# A nanobody against a bacterial Clp ATPase C-terminal domain

The nanobody covered a patch of helices and an adjoining loop on a bacterial Clp ATPase C-terminal domain-containing protein. Leucines and valines gave this surface a hydrophobic middle, bordered by acidic residues and a cluster of arginines.

Target sequence: MDELRRHFRPEFLNRIDDVVLFKPLTMPEIERVVDLLTEDLRHRLADRRLDLRLTEAARRHIADQGFDPVYGARPLRRFIQREVETRIGRALLAGDIADGSTVTADAEAGHLTIHIAEPAAAAPHAPH

Starting nanobody: QVQLVESGGGLVQAGGSLRLSCAASGRTSSGLTMGWFRQAPGKERESVAAIFTLGGSTHYADSVKGRFTISRDNSKNTVYLQMNSLKPEDTAVYYCAASMLPYTVAPEDMDYWGQGTQVTVSS

Predicted starting complex, target first:
């Protein structure tokens, strides 16, 4: 243990020690983790009056970041924090996001993209 | 948002039993890990027991194995900790926690925490 502490970061050792017996997650299980993490983010963004949408391509791209047998599902959380939450947070600080905006996460050419659209005045259907 | 509310703490003599409850509200589904942690004065918060949604398995700290049992009632969205054969060293504030990550007992992975309930075991 002491030699491991000398060659690894404390958080890495803590993750190994804190990881209960893990089986590789199946893709459906990884997708369930992605769905839970993105639903949690959607609720937090709704508190800031933002509507989060993910395309199927984005969902699959996030899931492809995958489960790590050593680090568990933490890579998925870190990926979402870096690629979605941080980019939205920067746009909020810059004043670029109006209340009611839709934030769409999509994936193109192996990269996650974030689109922010203000709420358009939706044209109602013709008068009823 | 998930709110976690613990109950069932109190004062008990050594050798006695307590049953803690953790009611989750806000969403109908819990995370993929729910568990109990405890913190005694001057000590770090430590994992006590966890129950995992994906495999239905449980985990216990070595110090409580055979004495404590974690269980879940999905119809009430409630997690329980049955504590038997209590010892003075079990005295602590007990916290319910939940994570959207599977198979974790790390406090830093927990997304939601209850306010805690005091358990005091007298000799």
């Amino acid at each position: 243990m002491d030699e491991l502490r000398r060659h690894f970061r404390p958080e890495f050792l803590n993750r190994i020690d804190d990881v209960v017996l893990f089986k590789p997650l199946t893709m459906p299980e990884i997708e369930r983790v992605v769905d839970l993490l993105t639903e949690d983010l959607r609720h937090r963004l709704a508190d800031r009056r933002l509507d989060l949408r993910l395309t199927e391509a984005a969902r699959r791209h996030i899931a492809d970041q995958g489960f790590d047998p050593v680090y568990g599902a933490r890579p998925l959380r870190r990926f979402i924090q870096r690629e979605v939450e941080t980019r939205i947070g920067r746009a909020l600080l810059a004043g670029d996001i109006a209340d009611g905006s839709t934030v769409t996460a999509d994936a193109e050419a192996g990269h996650l993209t974030i689109h922010i659209a203000e709420p358009a005045a939706a044209a109602p259907h013709a008068p009823h | 948002q998930v709110q976690l509310v613990e109950s069932g703490g109190g004062l008990v003599q050594a050798g006695g039993s307590l049953r803690l409850s953790c009611a989750a509200s806000g969403r109908t589904s819990s995370g993929l890990t729910m568990g109990w942690f405890r913190q005694a004065p001057g000590k770090e918060r430590e994992s006590v027991a966890a129950i995992f949604t994906l495999g239905g398995s449980t985990h216990y700290a070595d110090s409580v194995k055979g004495r404590f049992t974690i269980s879940r009632d999905n119809s009430k969205n409630t997690v329980y900790l049955q504590m038997n054969s209590l010892k003075p060293e079990d005295t602590a504030v007990y916290y319910c926690a939940a994570s959207m990550l599977p198979y974790t007992v790390a406090p830093e992975d927990m997304d939601y925490w209850g306010q805690g309930t005091q358990v005091t075991v007298s000799s």

All structures and binding outcomes here were computed, not measured. Numbering runs sequentially along each chain, without an antibody scheme, and every mutation was in the nanobody. The starting design served as the first lead.

## Round 1

Arg27→Ser/Phe52→Ile/Asp109→Glu altered all three CDRs. Arg27 had grazed target His43, Phe52 had no steady partner, and Asp109 had formed a salt bridge with target Arg74 and a backbone hydrogen bond with target Arg77. The prediction was strongly unfavorable. No reliable pose emerged, and the loss could not be assigned to any one mutation.

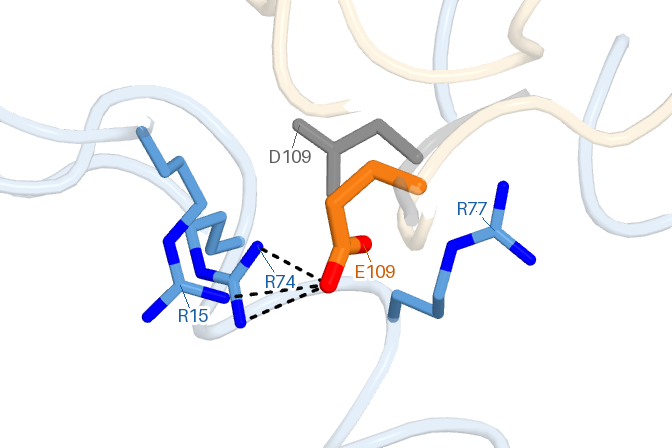
Asp109→Glu near target Arg15, Arg74 and Arg77, with the old side chain gray, the new one orange and target residues blue. Dashes in these pictures mark polar contacts in a single prediction; the text counts only contacts that most of the models share.

## Round 2

Thr53→Val/Leu101→Ile/Asp111→Pro came next. Thr53 had brushed target Arg32, Leu101 had rested against target Ala73 and Arg74, and Asp111 had paired with target Arg77. In this variant, predicted binding was far weaker than in the current lead. The nanobody could not be placed confidently; a lost charge, altered packing or proline's backbone restriction could each have contributed.

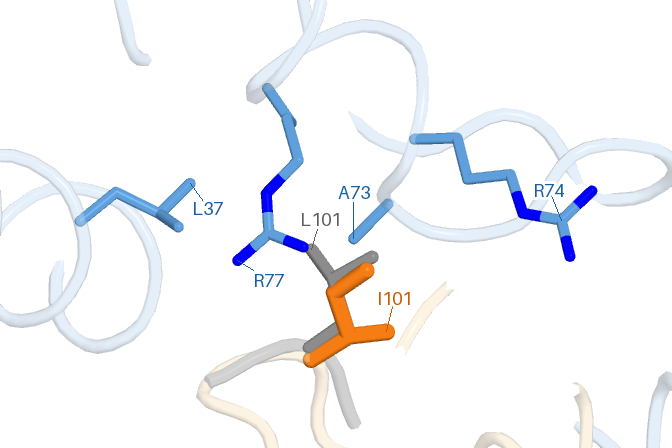
Leu101→Ile laid onto the earlier pose, with target Leu37, Ala73, Arg74 and Arg77.

## Round 3

His59→Asn/Tyr103→Met/Glu108→Thr replaced two rings, lying against target Val20 and Leu25 respectively, and an acid close to target Asp18. Our model estimated that binding fell sharply. The pose was uncertain, though lost ring packing may have outweighed any relief of charge repulsion.

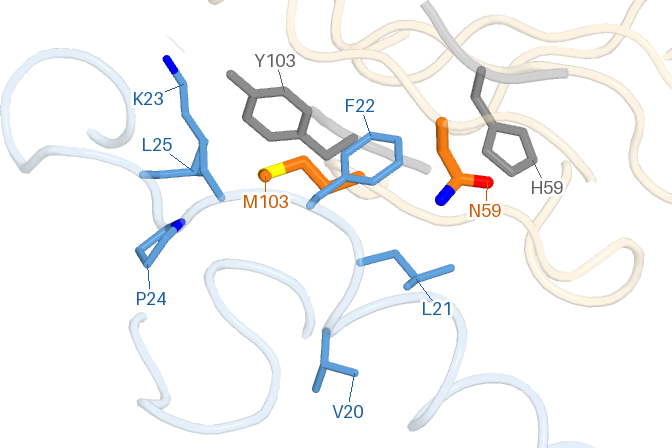
Tyr103→Met and His59→Asn beside the target stretch from Val20 to Leu25.

## Round 4

Leu101→Ile was tried alone, at the CDR3 position touching target Ala73 and Arg74. It amounted to a major downgrade in predicted binding, with no dependable pose. Isoleucine is the same size as leucine but branches nearer the backbone, so this site probably demanded a particular shape as well as hydrophobicity.

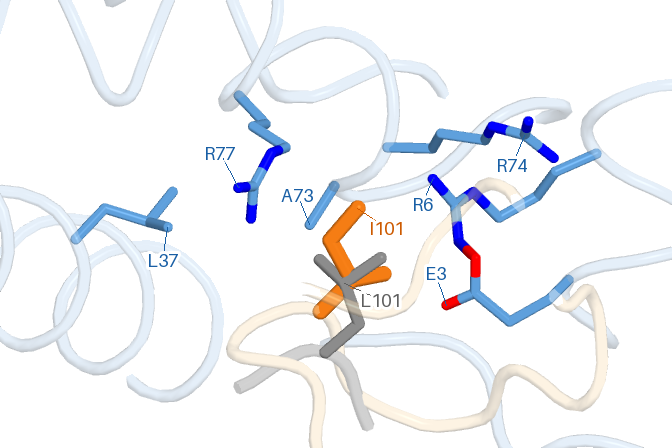
Leu101→Ile among target Leu37, Ala73, Arg74 and Arg77.

## Round 5

Leu54→Phe/Asp111→Thr/Tyr112→Glu changed residues that had, respectively, leaned on target Glu29, bridged to target Arg77 and hydrogen-bonded to target Asp40. The set was expected to weaken binding greatly. No convincing complex was modelled. Removing an acid beside an arginine and adding one beside an aspartate were both plausible costs.

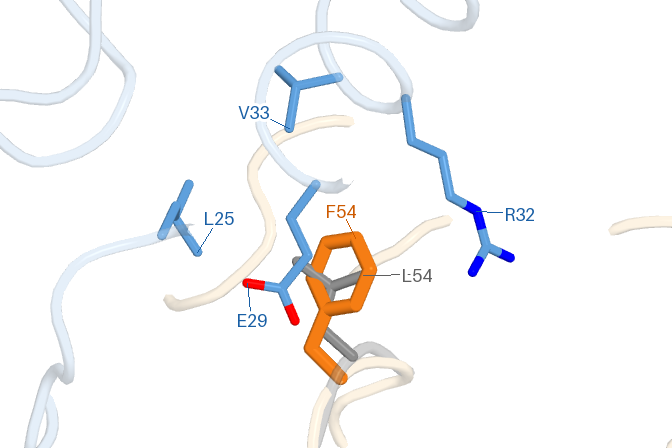
Leu54→Phe laid onto the earlier pose, with target Leu25, Glu29, Arg32 and Val33.

## Round 6

Gly55→Asp/Thr104→Asp/Glu108→Asp placed one aspartate in CDR2 and two in CDR3. Gly55 and Thr104 had made no lasting contact, while Glu108 had sat near the like charge of target Asp18. The computed effect was favorable, and the variant became the current lead.

Asp55 formed a salt bridge with target Lys23, Asp104 formed one with target Arg74, and the shorter Asp108 had no steady contact. Elsewhere, binder Arg27 packed and paired with target Asp40, and binder Tyr103 reached target Leu21. Better charge matching was the likely reason, although no single mutation could be credited.

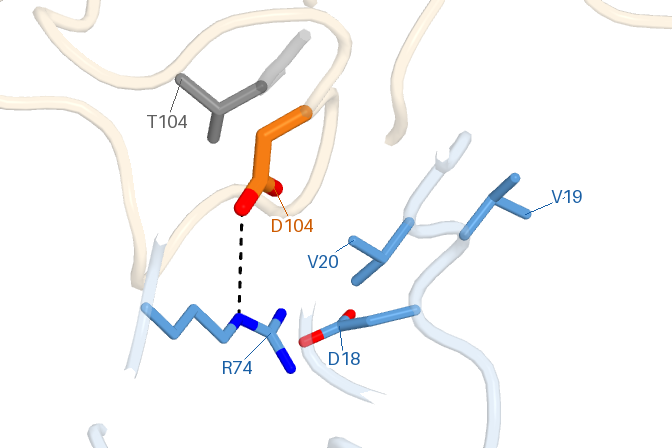
Thr104→Asp with target Asp18, Val19, Val20 and Arg74.

## Round 7

Leu32→Met/His59→Val/Asp111→Val followed. Leu32 in CDR1 had covered target Val33 and Leu36, His59 had touched target Leu21, and Asp111 had held its bridge to target Arg77. Modelled binding was much weaker than in the current lead. Without a trustworthy pose, disturbed packing could not be separated from the missing charge.

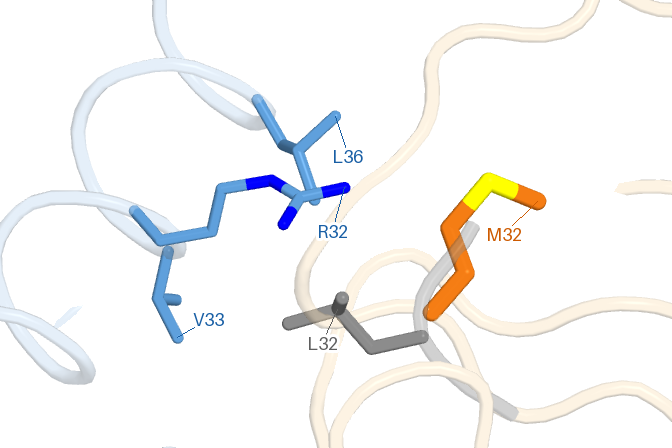
Leu32→Met laid onto the earlier pose, with target Arg32, Val33 and Leu36.

## Round 8

Met100→Leu changed a CDR3 residue lying against Leu37 and Asp40 on a target helix. Our model estimated that it boosted binding, and it was carried forward.

Leu100 kept both contacts, and its neighbor Leu101 now also reached target Leu37, while binder Arg27 stopped packing against target Asp40. Leucine is shorter and less flexible than methionine, and may have let the loop settle more snugly on the helix.

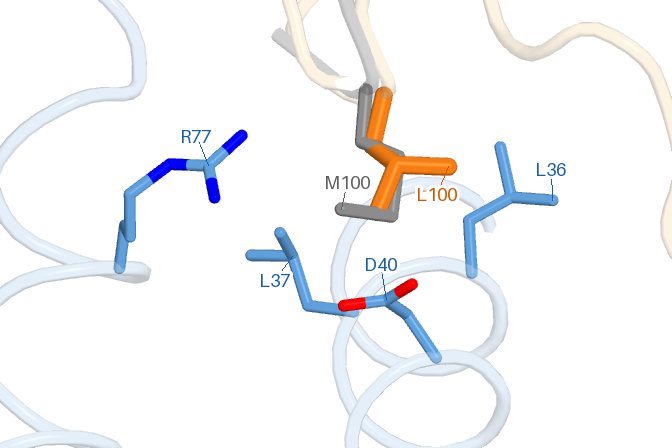
Met100→Leu with target Leu36, Leu37, Asp40 and Arg77.

## Round 9

Leu54→Phe/Leu100→Tyr/Tyr112→Phe added two rings and removed the hydroxyl from a third. Leu54 had contacted target Glu29, Leu100 had contacted target Leu37 and Asp40, and Tyr112 had hydrogen-bonded to that same aspartate. This was a steep downgrade in predicted binding.

Phe54 spread across target Leu25, Glu29, Arg32 and Val33, and Tyr100 hydrogen-bonded to target Asp40, which Phe112 only skimmed. But the pose moved, separating binder Leu32 from target Leu36 and binder Leu101 from target Leu37. The added bulk probably made new contacts at the expense of the existing fit.

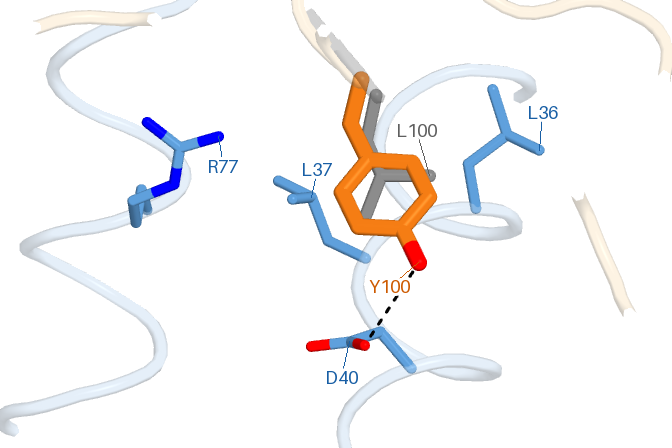
Leu100→Tyr with target Leu36, Leu37, Asp40 and Arg77.

## Round 10

Leu100→Met/Asp104→Thr/Ala106→Arg combined two reversions with a new positive charge. Leu100 had lain against target Leu37 and Asp40, Asp104 had paired with target Arg74, and Ala106 had grazed target Val19 and Arg74. The combination was expected to weaken binding severely.

Met100 touched target Leu36 and Leu37, Thr104 lost the salt bridge, and Arg106 pressed against target Asp18 and Arg74. Trading attraction for repulsion around that target arginine probably contributed.

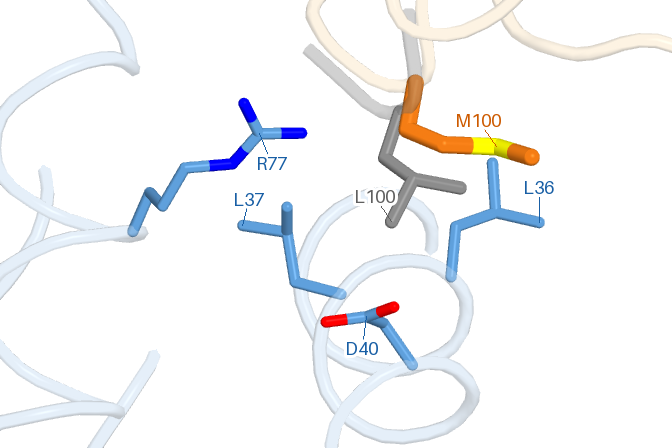
Leu100→Met with target Leu36, Leu37, Asp40 and Arg77.

## Round 11

Leu101→Phe put a ring where leucine had contacted target Leu37, Ala73, Arg74 and Arg77. The prediction was highly unfavorable, and the binding mode was unresolved. Together with the isoleucine result, this suggested a recess that tolerated neither extra volume nor different branching.

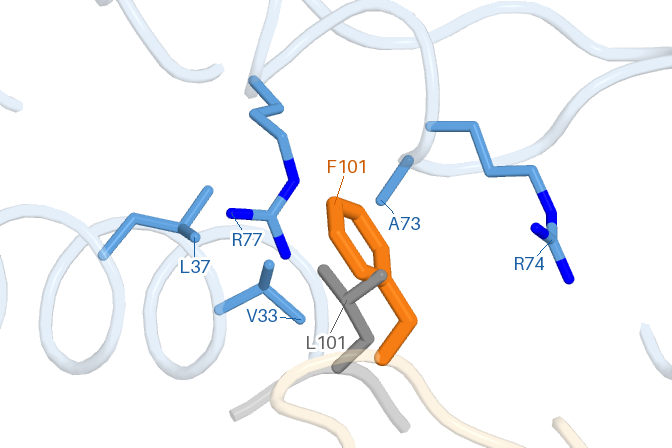
Leu101→Phe among target Val33, Leu37, Ala73, Arg74 and Arg77.

## Round 12

Asp109→Glu, now on its own, lengthened an acid that had packed against and paired with target Arg74. Predicted binding was stronger than in the current lead, which this variant replaced.

Glu109 formed salt bridges with target Arg74, Arg77 and Arg78, plus a backbone hydrogen bond with target Arg77. The extra methylene apparently brought the whole cluster within reach. The loss in round 1 therefore probably reflected the accompanying mutations or the earlier sequence background.

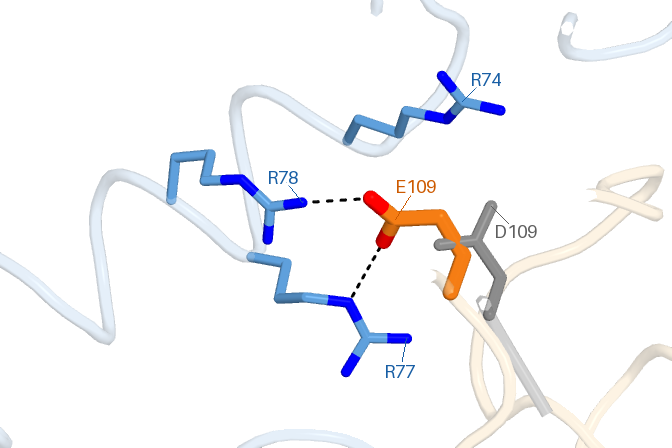
Asp109→Glu with target Arg74, Arg77 and Arg78.

## Round 13

Tyr103→Gly removed a side chain lying across target Leu21, Lys23 and Leu25, at a position that also shared a main-chain hydrogen bond with target Leu21. Our model estimated that binding was greatly diminished, and it found no reliable pose. Glycine can still make backbone hydrogen bonds, so lost ring packing and a looser loop were the likelier causes.

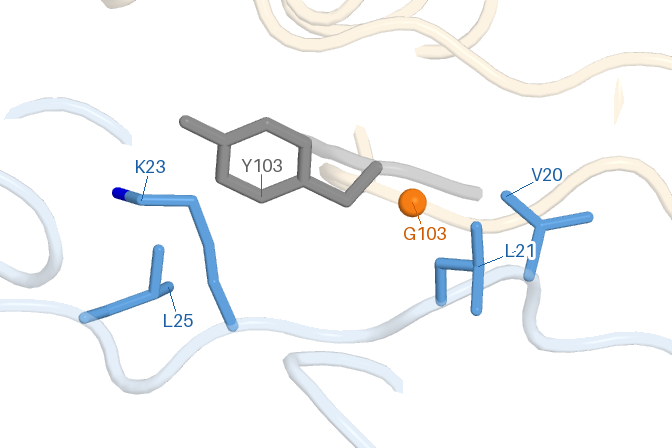
Tyr103→Gly with target Val20, Leu21, Lys23 and Leu25.

## Round 14

Leu101→Ile/Ala106→Arg/Glu109→Asp revisited three CDR3 positions. Leu101 had nestled among target Leu37, Ala73, Arg74 and Arg77, Ala106 had brushed target Arg74, and Glu109 had bridged the arginine cluster. The result was a large downgrade in computed binding.

In a shifted pose, Ile101 retained only target Ala73, Asp109 lost the salt bridges, and Arg106 sat near the like charges of target Arg15 and Arg74. Packing and electrostatics both appeared to suffer, even though binder Asp111 moved clear of target Asp40.

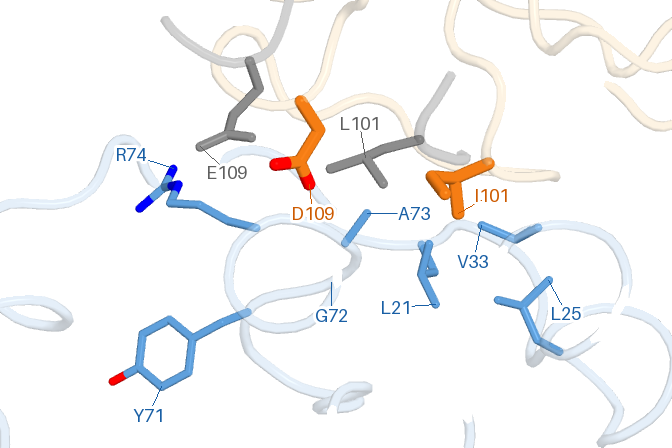
Leu101→Ile and Glu109→Asp with target residues including Leu25, Val33, Ala73 and Arg74.

## Round 15

Pro102→Ala changed the CDR3 residue seated against target Leu25, Val33 and Ala73. It was expected to weaken binding drastically, and no pose could be trusted. Proline probably both filled this hydrophobic spot and held its neighbors, Leu101 and Tyr103, in position.

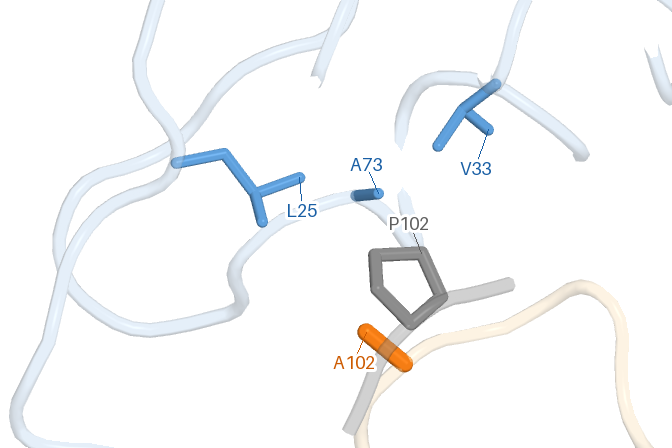
Pro102→Ala with target Leu25, Val33 and Ala73.

## Round 16

Leu100→Phe enlarged a side chain that by then touched target Leu36, Leu37 and Asp40. The modelled effect was strongly unfavorable.

Phe100 kept those partners, but the nanobody shifted. Its Leu32, Leu54 and Leu101 lost target Leu36, Glu29 and Leu37 respectively, and its Asp55 approached the like charge of target Glu29. New contacts from binder His59 and Tyr103 to target Phe22 evidently did not compensate. As suspected with tyrosine, a ring here seemed to lever neighboring residues off the helix.

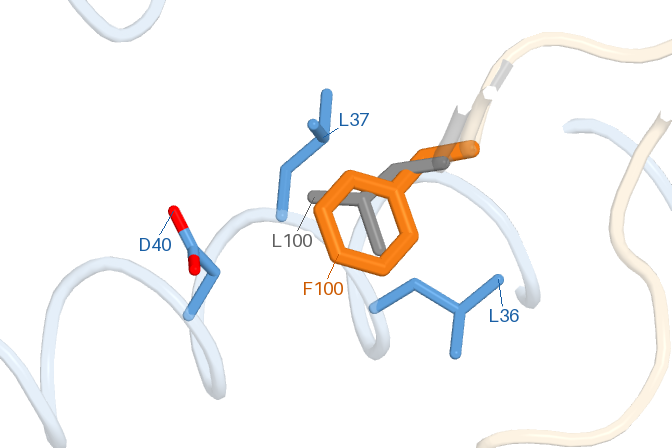
Leu100→Phe with target Leu36, Leu37 and Asp40.

## The final design

The best design came from round 12 and carried Gly55→Asp/Met100→Leu/Thr104→Asp/Glu108→Asp/Asp109→Glu. It was predicted to bind far better than the starting nanobody, with a confidently modelled interface.

Final sequence: QVQLVESGGGLVQAGGSLRLSCAASGRTSSGLTMGWFRQAPGKERESVAAIFTLDGSTHYADSVKGRFTISRDNSKNTVYLQMNSLKPEDTAVYYCAASLLPYDVAPDEMDYWGQGTQVTVSS

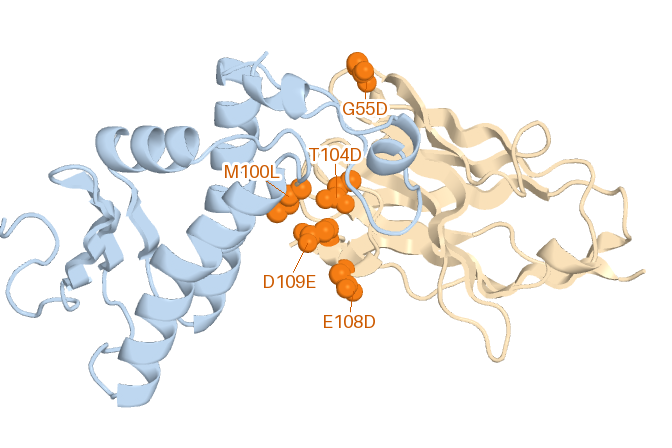
The final complex, with the target pale blue, the nanobody pale orange and side chains that differ from the start as orange spheres.

## What this target wants

The predictions favored a closely fitted hydrophobic core in the binder's CDR3: leucines at 100 and 101 against target Leu37, proline at 102 over target Leu25, Val33 and Ala73, and tyrosine at 103 along the target loop. Around that core they favored acids facing basic residues. Glu109, long enough to reach target Arg74, Arg77 and Arg78, had the clearest support. Asp55 opposite target Lys23 and Asp104 opposite target Arg74 helped as a group with Asp108.

Binder Leu32, Leu54, His59, Asp111 and Tyr112 made supporting contacts and seemed worth keeping, although they were only changed in combinations. The predictions argued against aromatic rings at 100 or 101, isoleucine at 101 and trimming 102 or 103, and, less directly, against a positive charge at 106 beside the target's arginines.